# Designing a minibinder for ApaG

The target is the bacterial protein ApaG.

Target sequence: MSDITTAGIRIGATAYYLQEESDPDQPRHVFGYTIVIVNNGDEPAQLISRHWVIVDGNGAREEVQGPGVVGQTPRLKPGEAFKYQSFCPLRTTWGTMEGTYQMRRDDGSIFDVKIDRFYLRREQRVD

Starting binder sequence: EKTVEIDDDGNIVIKEEIDLGYIIIKIVTTIDKDGVKTVMVTVTLKGTSDDPDKKFEQLKDLLL

Here is the predicted structure of the unmutated complex.
């Protein structure tokens, strides 16, 4: 998991393996991930876009950029939170995700908030 | 569809569901007694498609 604050905006990230969506024989390893965004600052901020850097266990790197997250461009007043869960397929049993969200203040100014690196790992059962 | 309810803690809970074919987006907005809003969006993958790798590639801009 990861947890970092930029300009009052807290970004928490966690990930977990989804066996039922995965097919190791392809290979396809599907991870769920949950992002928690909290505005702990004193001004509103609107999420405009995201930029992901995704690296798998073989070192293959992919970048994804686009508007919003999961089809949403949430505006967070001080104290408000936006949480979302989605999926990340990898060809390997582990990898990393990191990136930034582009945020906008009501006055039109733009700033980036960091999504600190978190790991996607298929956990082995240990009894 | 969209529903509004009050939970056991007195929070207003607004639930919304958007069906986009391969996925369902569920949006739950909770407003507490102080008026503080929290939104949770859950993406659910609908059933097994005939080409799961193609499904993830086509939905990459939404899922990531």

All structures and binding changes here come from a model's predictions for each variant, not from measurements.

## The binder's fourth strand and helix

Step 1. In the binder, Val43 rests against target Val70 and Phe87 and pairs its backbone with Gln85, Val36 grazes target Gly79, and Pro52 meets target Arg28. What do V36T, V43R and P52Q do to binding?

Result: They greatly impair predicted binding. The model cannot place the binder reliably, leaving no new contacts to interpret. A long, charged arginine may fit poorly against the nonpolar patch, though the other changes could contribute.

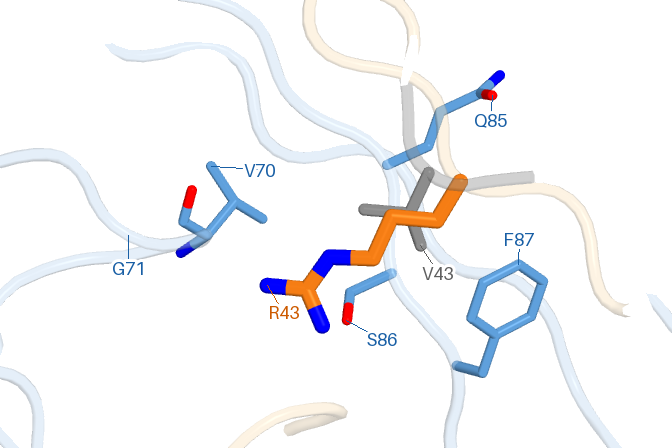
V43R beside target Val70, Gln85 and Phe87, with the old side chain gray, the new one orange and target residues blue. Throughout, dashed lines are the polar contacts of just the one model drawn; the text follows the consensus of the predictions, so the two can differ.

Step 2. Along the strand from Val43, binder Leu45 touches target Glu21 and Phe87. What effect do V43A and L45Q have on affinity?

Result: Predicted affinity decreases sharply. Binder Ala43 only brushes target Phe87 and loses its backbone bonds to Gln85, while binder Gln45 hydrogen-bonds to target Arg28. That bond apparently cannot make up for the lost packing and strand pairing.

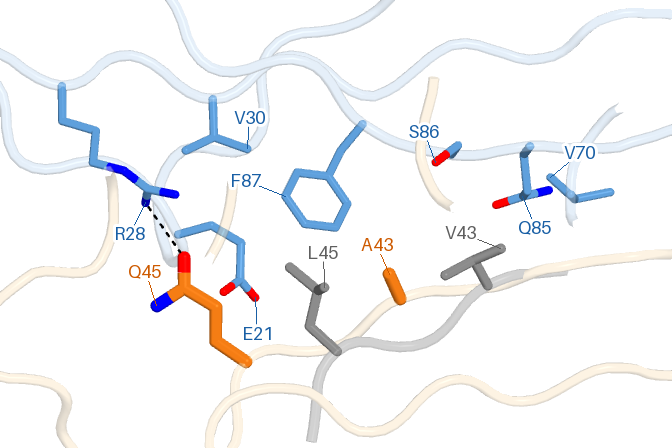
V43A and L45Q near target Glu21, Arg28, Val70 and Phe87.

Step 3. On the binder's helix, Phe56 lies against target Arg28, Val30 and Pro89, and Leu62 against target Val70. How would binding shift with F56V and L62Y?

Result: It is predicted to weaken greatly. Binder Tyr62 reaches target Val70, Gly71 and Ser86, but binder Val56 holds no lasting contact, and the salt bridge from binder Lys60 to target Glu62 disappears. Valine may be too short to replace the ring.

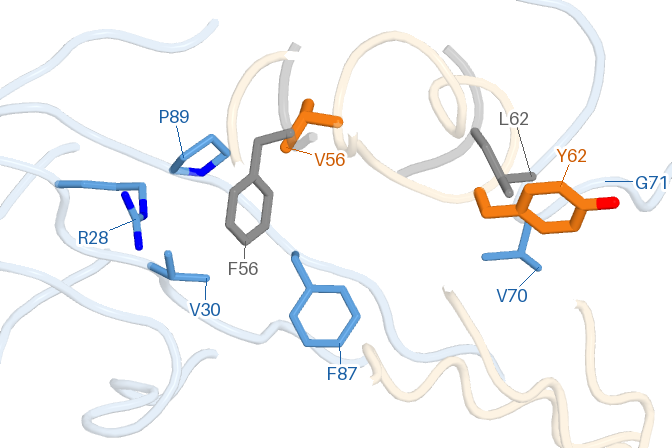
F56V and L62Y with target Arg28, Val30, Val70 and Pro89.

Step 4. The binder's terminal Leu64 nestles among target Tyr33, Ile54, Val64 and Cys88, its backbone bonding to Arg50 and Trp52. Binder Leu45 still meets target Glu21 and Phe87. Does the binder do better with L45N and L64I?

Result: No, predicted binding is far worse, and no dependable bound arrangement emerges. Isoleucine branches closer to the backbone and may fit the pocket badly, but the loss of a nonpolar side chain at 45 could also matter.

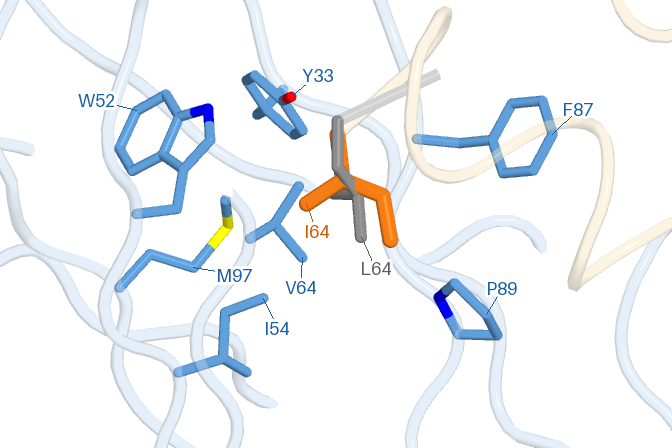
L64I among target Tyr33, Trp52, Ile54 and Val64.

## The paired strands and the contact with target Arg50

Step 5. Binder Val39 pairs with the backbone of target Ala81 and Lys83 and leans on Phe82. Binder Val36 skims target Gly79, and the backbone of binder Asp61 bonds to target Arg50. What do V36K, V39T and D61N do to binding?

Result: They improve predicted binding, and all three are carried forward. Binder Lys36 now lies against target Gly79 and Glu80, while binder Thr39 and Asn61 preserve the earlier contacts. Lysine's reach and positive charge may suit the nearby glutamate, although its share of the gain is unknown.

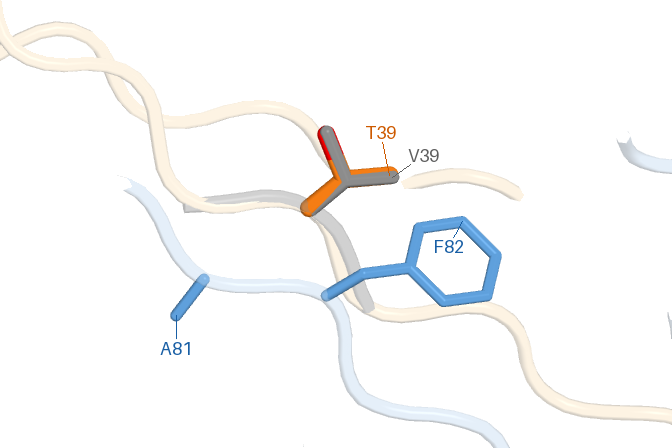
V39T beside target Ala81 and Phe82.

Step 6. Binder Val41 fits against target Val70, Phe82 and Tyr84, and binder Asn61 bonds through its backbone to target Arg50. How do V41G and N61S affect affinity?

Result: Computed affinity falls below that of the best design so far. Binder Gly41 keeps its backbone bonds to target Lys83 and Gln85 but has no side chain to bury, and binder Ser61 loses target Arg50. Either loss could explain the decline.

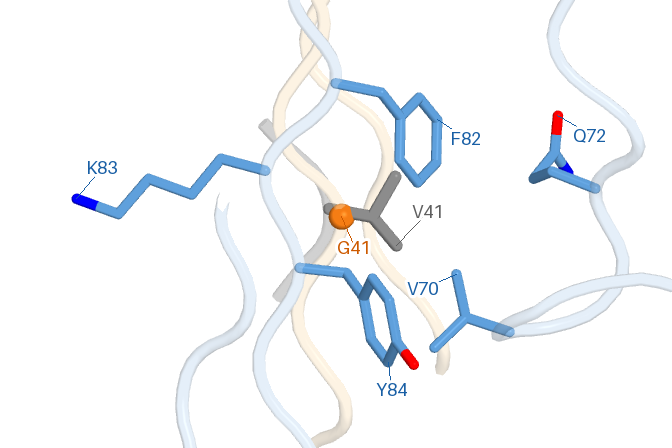
V41G facing target Val70, Phe82 and Tyr84.

Step 7. Binder Asn61 and Leu63 both use their backbones, the former bonding to target Arg50 and the latter to target Tyr33 and Ser86. How would binding shift with N61D and L63I?

Result: It is expected to stay about the same, and neither change is kept. The hydrogen bonds survive, and binder Ile63 also touches target Phe87. Backbone contacts plausibly tolerate such similar side chains.

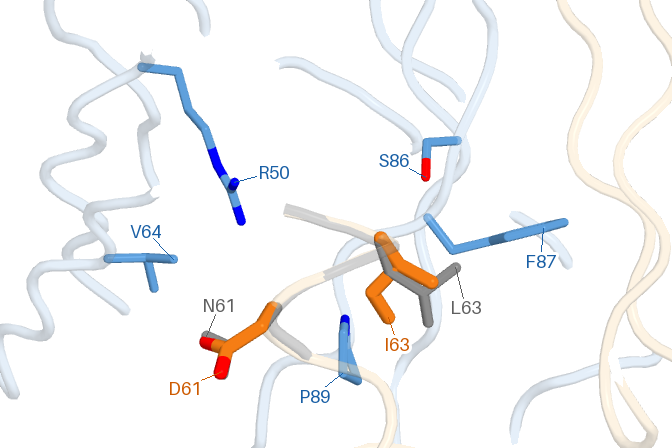
N61D and L63I near target Arg50, Ser86 and Phe87.

Step 8. Binder Lys37 forms a salt bridge with target Glu80 and pairs with Ala81. Binder Val43 covers target Val70 and Phe87, and binder Asn61 holds target Arg50. Is binding better with K37H, V43E and N61W?

Result: No, it is predicted to be far worse, and the binder's placement becomes uncertain. As in step 1, a charge at 43 is a reasonable suspect, but it again comes with other changes.

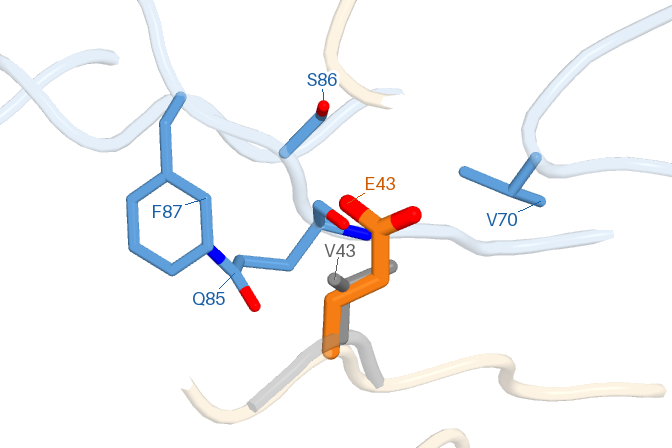
V43E beside target Val70, Gln85 and Phe87.

## Around target Val70 and Glu62

Step 9. Binder Met40 lies along target Lys83, and binder Leu62 touches target Val70. What do M40I and L62F do to binding?

Result: They improve modelled binding, and both join the best design so far. Each new residue keeps the same partner, so the contacts do not explain the gain. Isoleucine may steady the strand, or phenylalanine may cover target Val70 more fully.

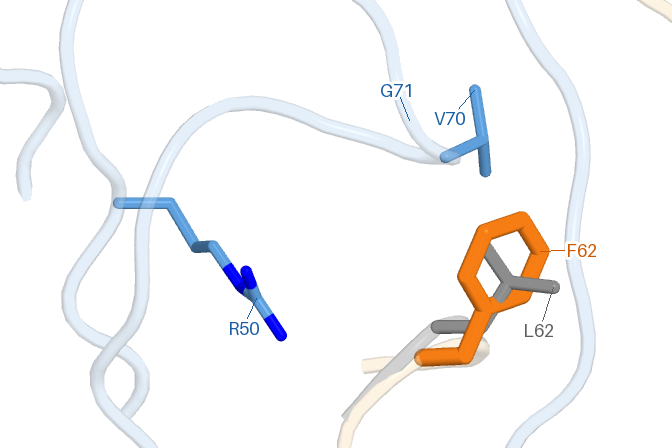
L62F with target Arg50, Val70 and Gly71.

Step 10. Binder Val41 sits against target Val70, Phe82 and Tyr84, and binder Phe56 against target Arg28, Val30 and Pro89. What effect do V41T and F56N have on affinity?

Result: Predicted affinity drops steeply. Binder Thr41 gains a hydrogen bond to target Gln72 but loses Phe82. Binder Asn56 finds no stable partner, and binder Asp53 loses its salt bridge to target Arg28. Small polar groups seem poor substitutes at one or both sites.

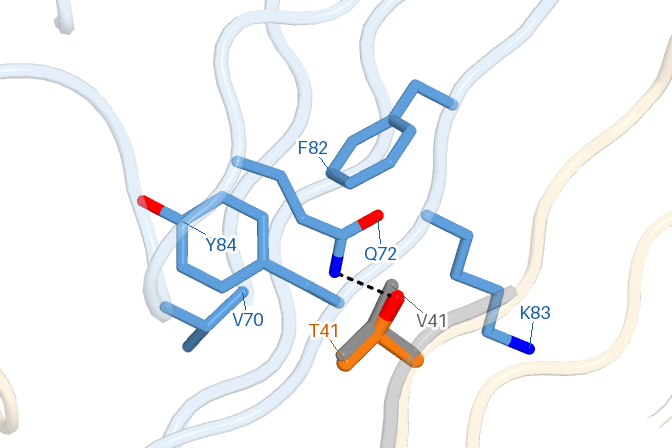
V41T among target Val70, Gln72, Phe82 and Tyr84.

Step 11. Binder Thr38 hardly reaches target Ala81, while binder Lys60 makes a salt bridge with target Glu62. How would binding shift with T38I and K60I?

Result: It is predicted to weaken. Binder Ile38 settles against target Ala81, but binder Ile60 only grazes target Glu62. The lost charge pair probably outweighs the added packing.

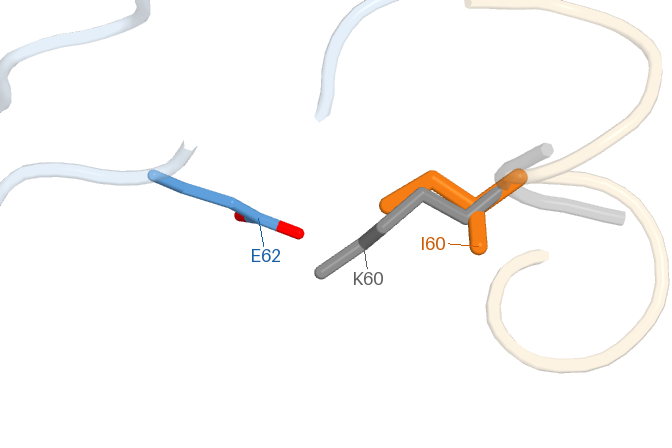
K60I beside target Glu62.

Step 12. Binder Thr39, Ile40 and Phe62 rest on target Phe82, Lys83 and Val70, respectively. Is binding better with T39V, I40M and F62L, which restore the starting residues?

Result: No, predicted binding is worse, consistent with step 9. These positions keep their partners, so their own contacts offer no explanation. Nearby, binder Lys37 loses its salt bridge to target Glu80 and its pairing with Ala81, perhaps reflecting a shifted strand.

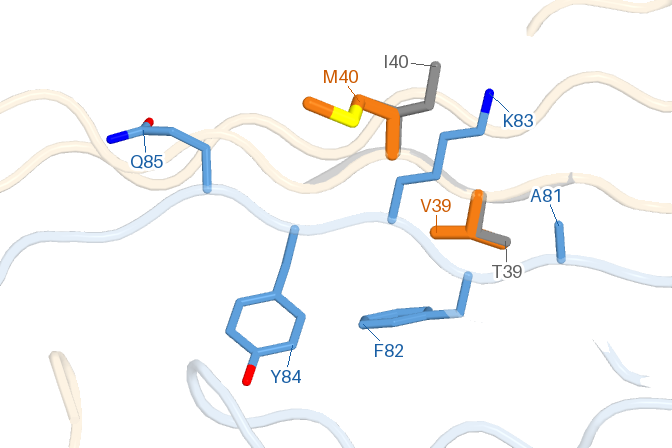
T39V and I40M along target Ala81, Phe82 and Lys83.

Step 13. Binder Thr39 and Val41 share target Phe82, and Val41 also meets target Val70 and Tyr84. What do T39E and V41E do to binding?

Result: They severely impair predicted binding. Both glutamates maintain backbone pairing, but binder Glu41 loses target Phe82, and binder Lys37 again loses its salt bridge and pairing. Placing neighbouring negative charges on a nonpolar surface is likely costly.

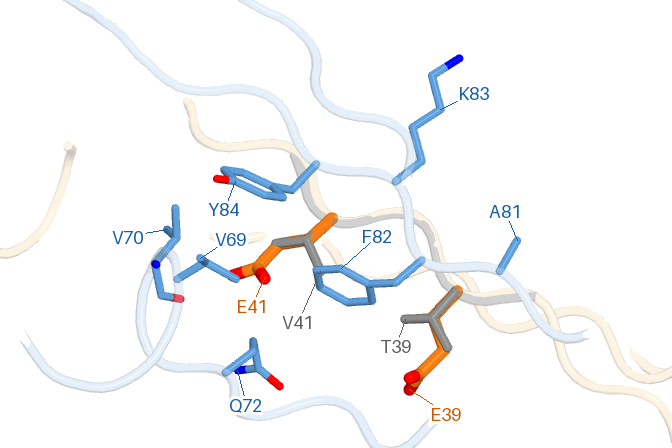
T39E and V41E near target Val70, Phe82 and Tyr84.

## The target's Arg28 patch, Tyr33 pocket and Glu80 edge

Step 14. Binder Phe56 covers target Arg28, Val30 and Pro89, and binder Leu64 fills the pocket beside target Tyr33. How do F56W and L64M affect affinity?

Result: Computed affinity decreases. Binder Trp56 additionally reaches target Glu21 and Phe87, while binder Met64 trades packing against target Tyr33 for a backbone bond to it, a bond that binder Leu63 loses. The larger ring or the more flexible methionine may fit less well despite the wider contact.

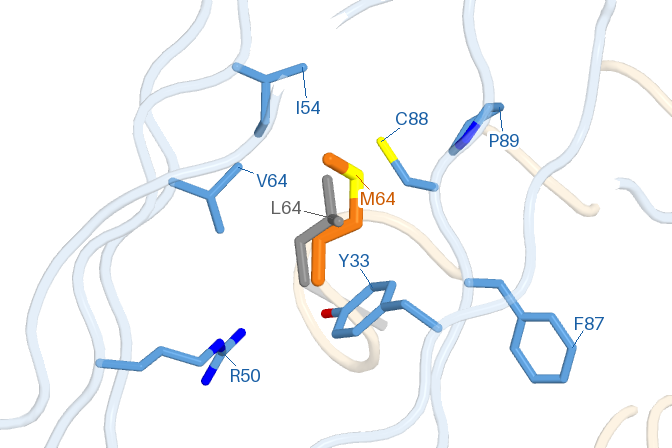
L64M among target Tyr33, Ile54, Val64 and Cys88.

Step 15. Binder Lys36 touches target Gly79, and binder Phe62 covers target Val70. How would binding shift with K36Y and F62H?

Result: It is expected to weaken greatly. Binder Tyr36 retains target Gly79, but binder His62 leaves target Val70 and merely brushes Arg50, which loses its bond to binder Asn61. The more polar ring at 62 is the likelier cause.

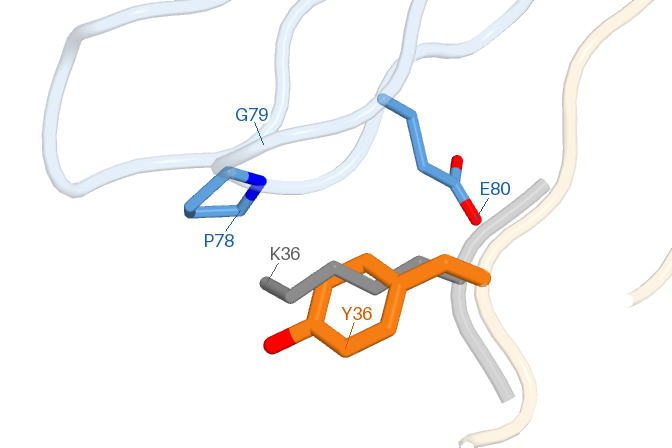
K36Y beside target Pro78, Gly79 and Glu80.

Step 16. Binder Lys37 engages target Arg75, Glu80 and Ala81, while binder Phe56 and Leu64 occupy the target's Arg28 patch and Tyr33 pocket. Does the binder do better with K37Y, F56D and L64I?

Result: No, modelled binding is far worse. Binder Tyr37 keeps only a backbone bond to target Glu80, binder Asp56 disengages, and binder Ile64 loses target Tyr33, Ile54 and Cys88. Any of these losses could contribute.

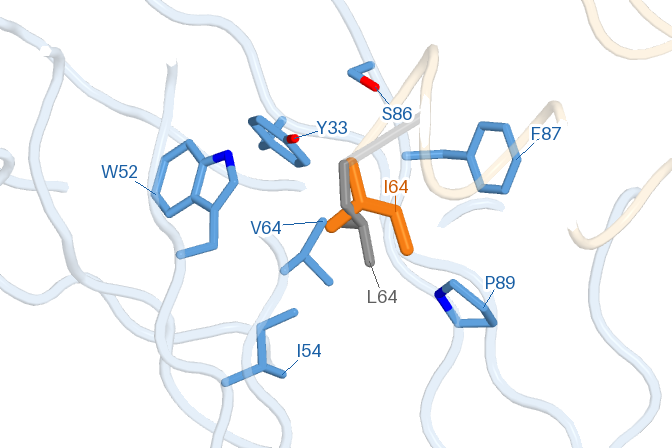
L64I with target Tyr33, Trp52, Ile54 and Val64.

Step 17. The rings of binder Phe56 and Phe62 lie on the target's Arg28 patch and Val70, respectively. What do F56I and F62S do to binding?

Result: They strongly impair predicted binding. Binder Ile56 retains target Arg28 and Pro89 but misses Val30, and binder Ser62 gives up target Val70. Being nonpolar may not suffice at 56, though the serine could account for much of the drop.

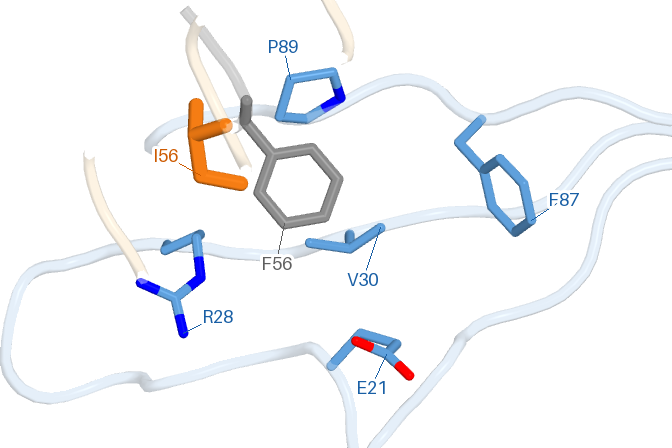
F56I near target Arg28, Val30 and Pro89.

Step 18. Binder Pro52 and Phe56 both lean on target Arg28. What effect do P52D and F56Y have on affinity?

Result: There is no discernible effect on predicted affinity, and neither is kept. Binder Tyr56 preserves the ring's contacts, adds target Phe87 and hydrogen-bonds to Glu21. Binder Asp52 forms a salt bridge with target Arg28 but sits near the negative Glu21, so attraction and repulsion may cancel.

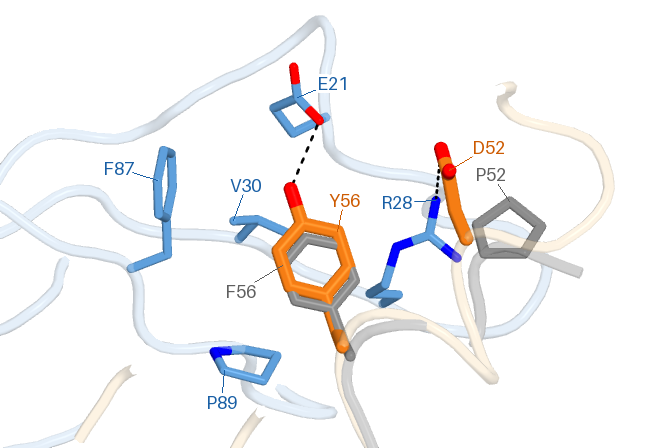
P52D and F56Y with target Glu21, Arg28, Val30 and Phe87.

## The binder strands behind the interface

Step 19. Binder Glu1 and Thr30, in the first and third strands, have no persistent contact with the target. How would binding shift with E1G and T30I?

Result: It is predicted to strengthen, and both changes are kept. Neither new residue engages the target, and binder Lys37 even loses its bond to target Arg75 and its salt bridge with Glu80. The contacts leave the gain unexplained, though an effect on the binder's own fold is possible.

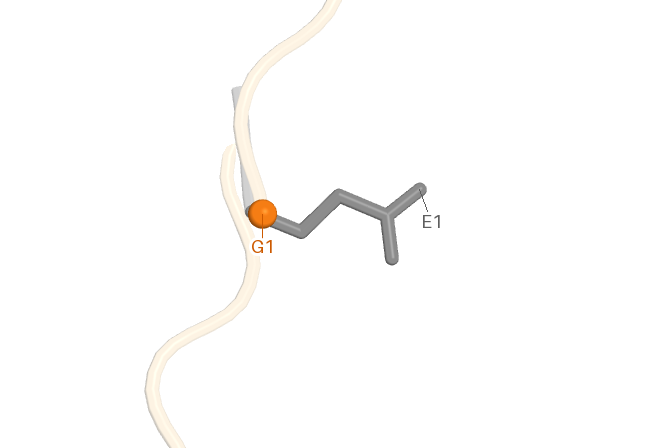
E1G, with no target residue close enough to be drawn.

## What ApaG wants from a binder

The best design overall carries E1G, T30I, V36K, V39T, M40I, D61N and L62F, and its predicted binding is far better than that of the starting design.

Final binder sequence: GKTVEIDDDGNIVIKEEIDLGYIIIKIVTIIDKDGKKTTIVTVTLKGTSDDPDKKFEQLKNFLL

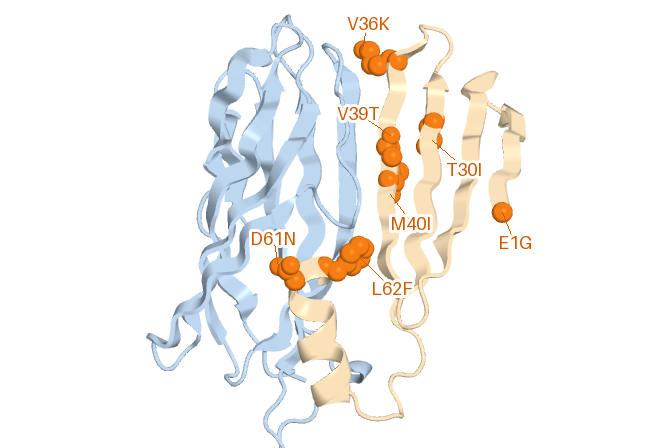
The whole final complex, with the target pale blue, the binder pale orange and side chains that differ from the start as orange spheres.

The predictions favor a binder strand that pairs with target Ala81, Lys83 and Gln85 and presents valines at 41 and 43 to the nonpolar surface around target Val70. Along that strand, the preferred binder has lysines at 36 and 37, threonine at 39, isoleucine at 40 and leucine at 45.

On the binder's helix and tail, they favor phenylalanine or tyrosine at 56, lysine at 60 opposite target Glu62, phenylalanine at 62 over target Val70, and leucine at 64 in the target's Tyr33 pocket. Binder positions 61 and 63 work largely through their backbones and appear to accept similar side chains.

Because changes always came in groups, each preference is an inference. The predictions argue against charged or very small residues at binder positions 41 and 43, nonaromatic residues at 56, polar replacements at 62, removing the charge at 60 and reshaping Leu64.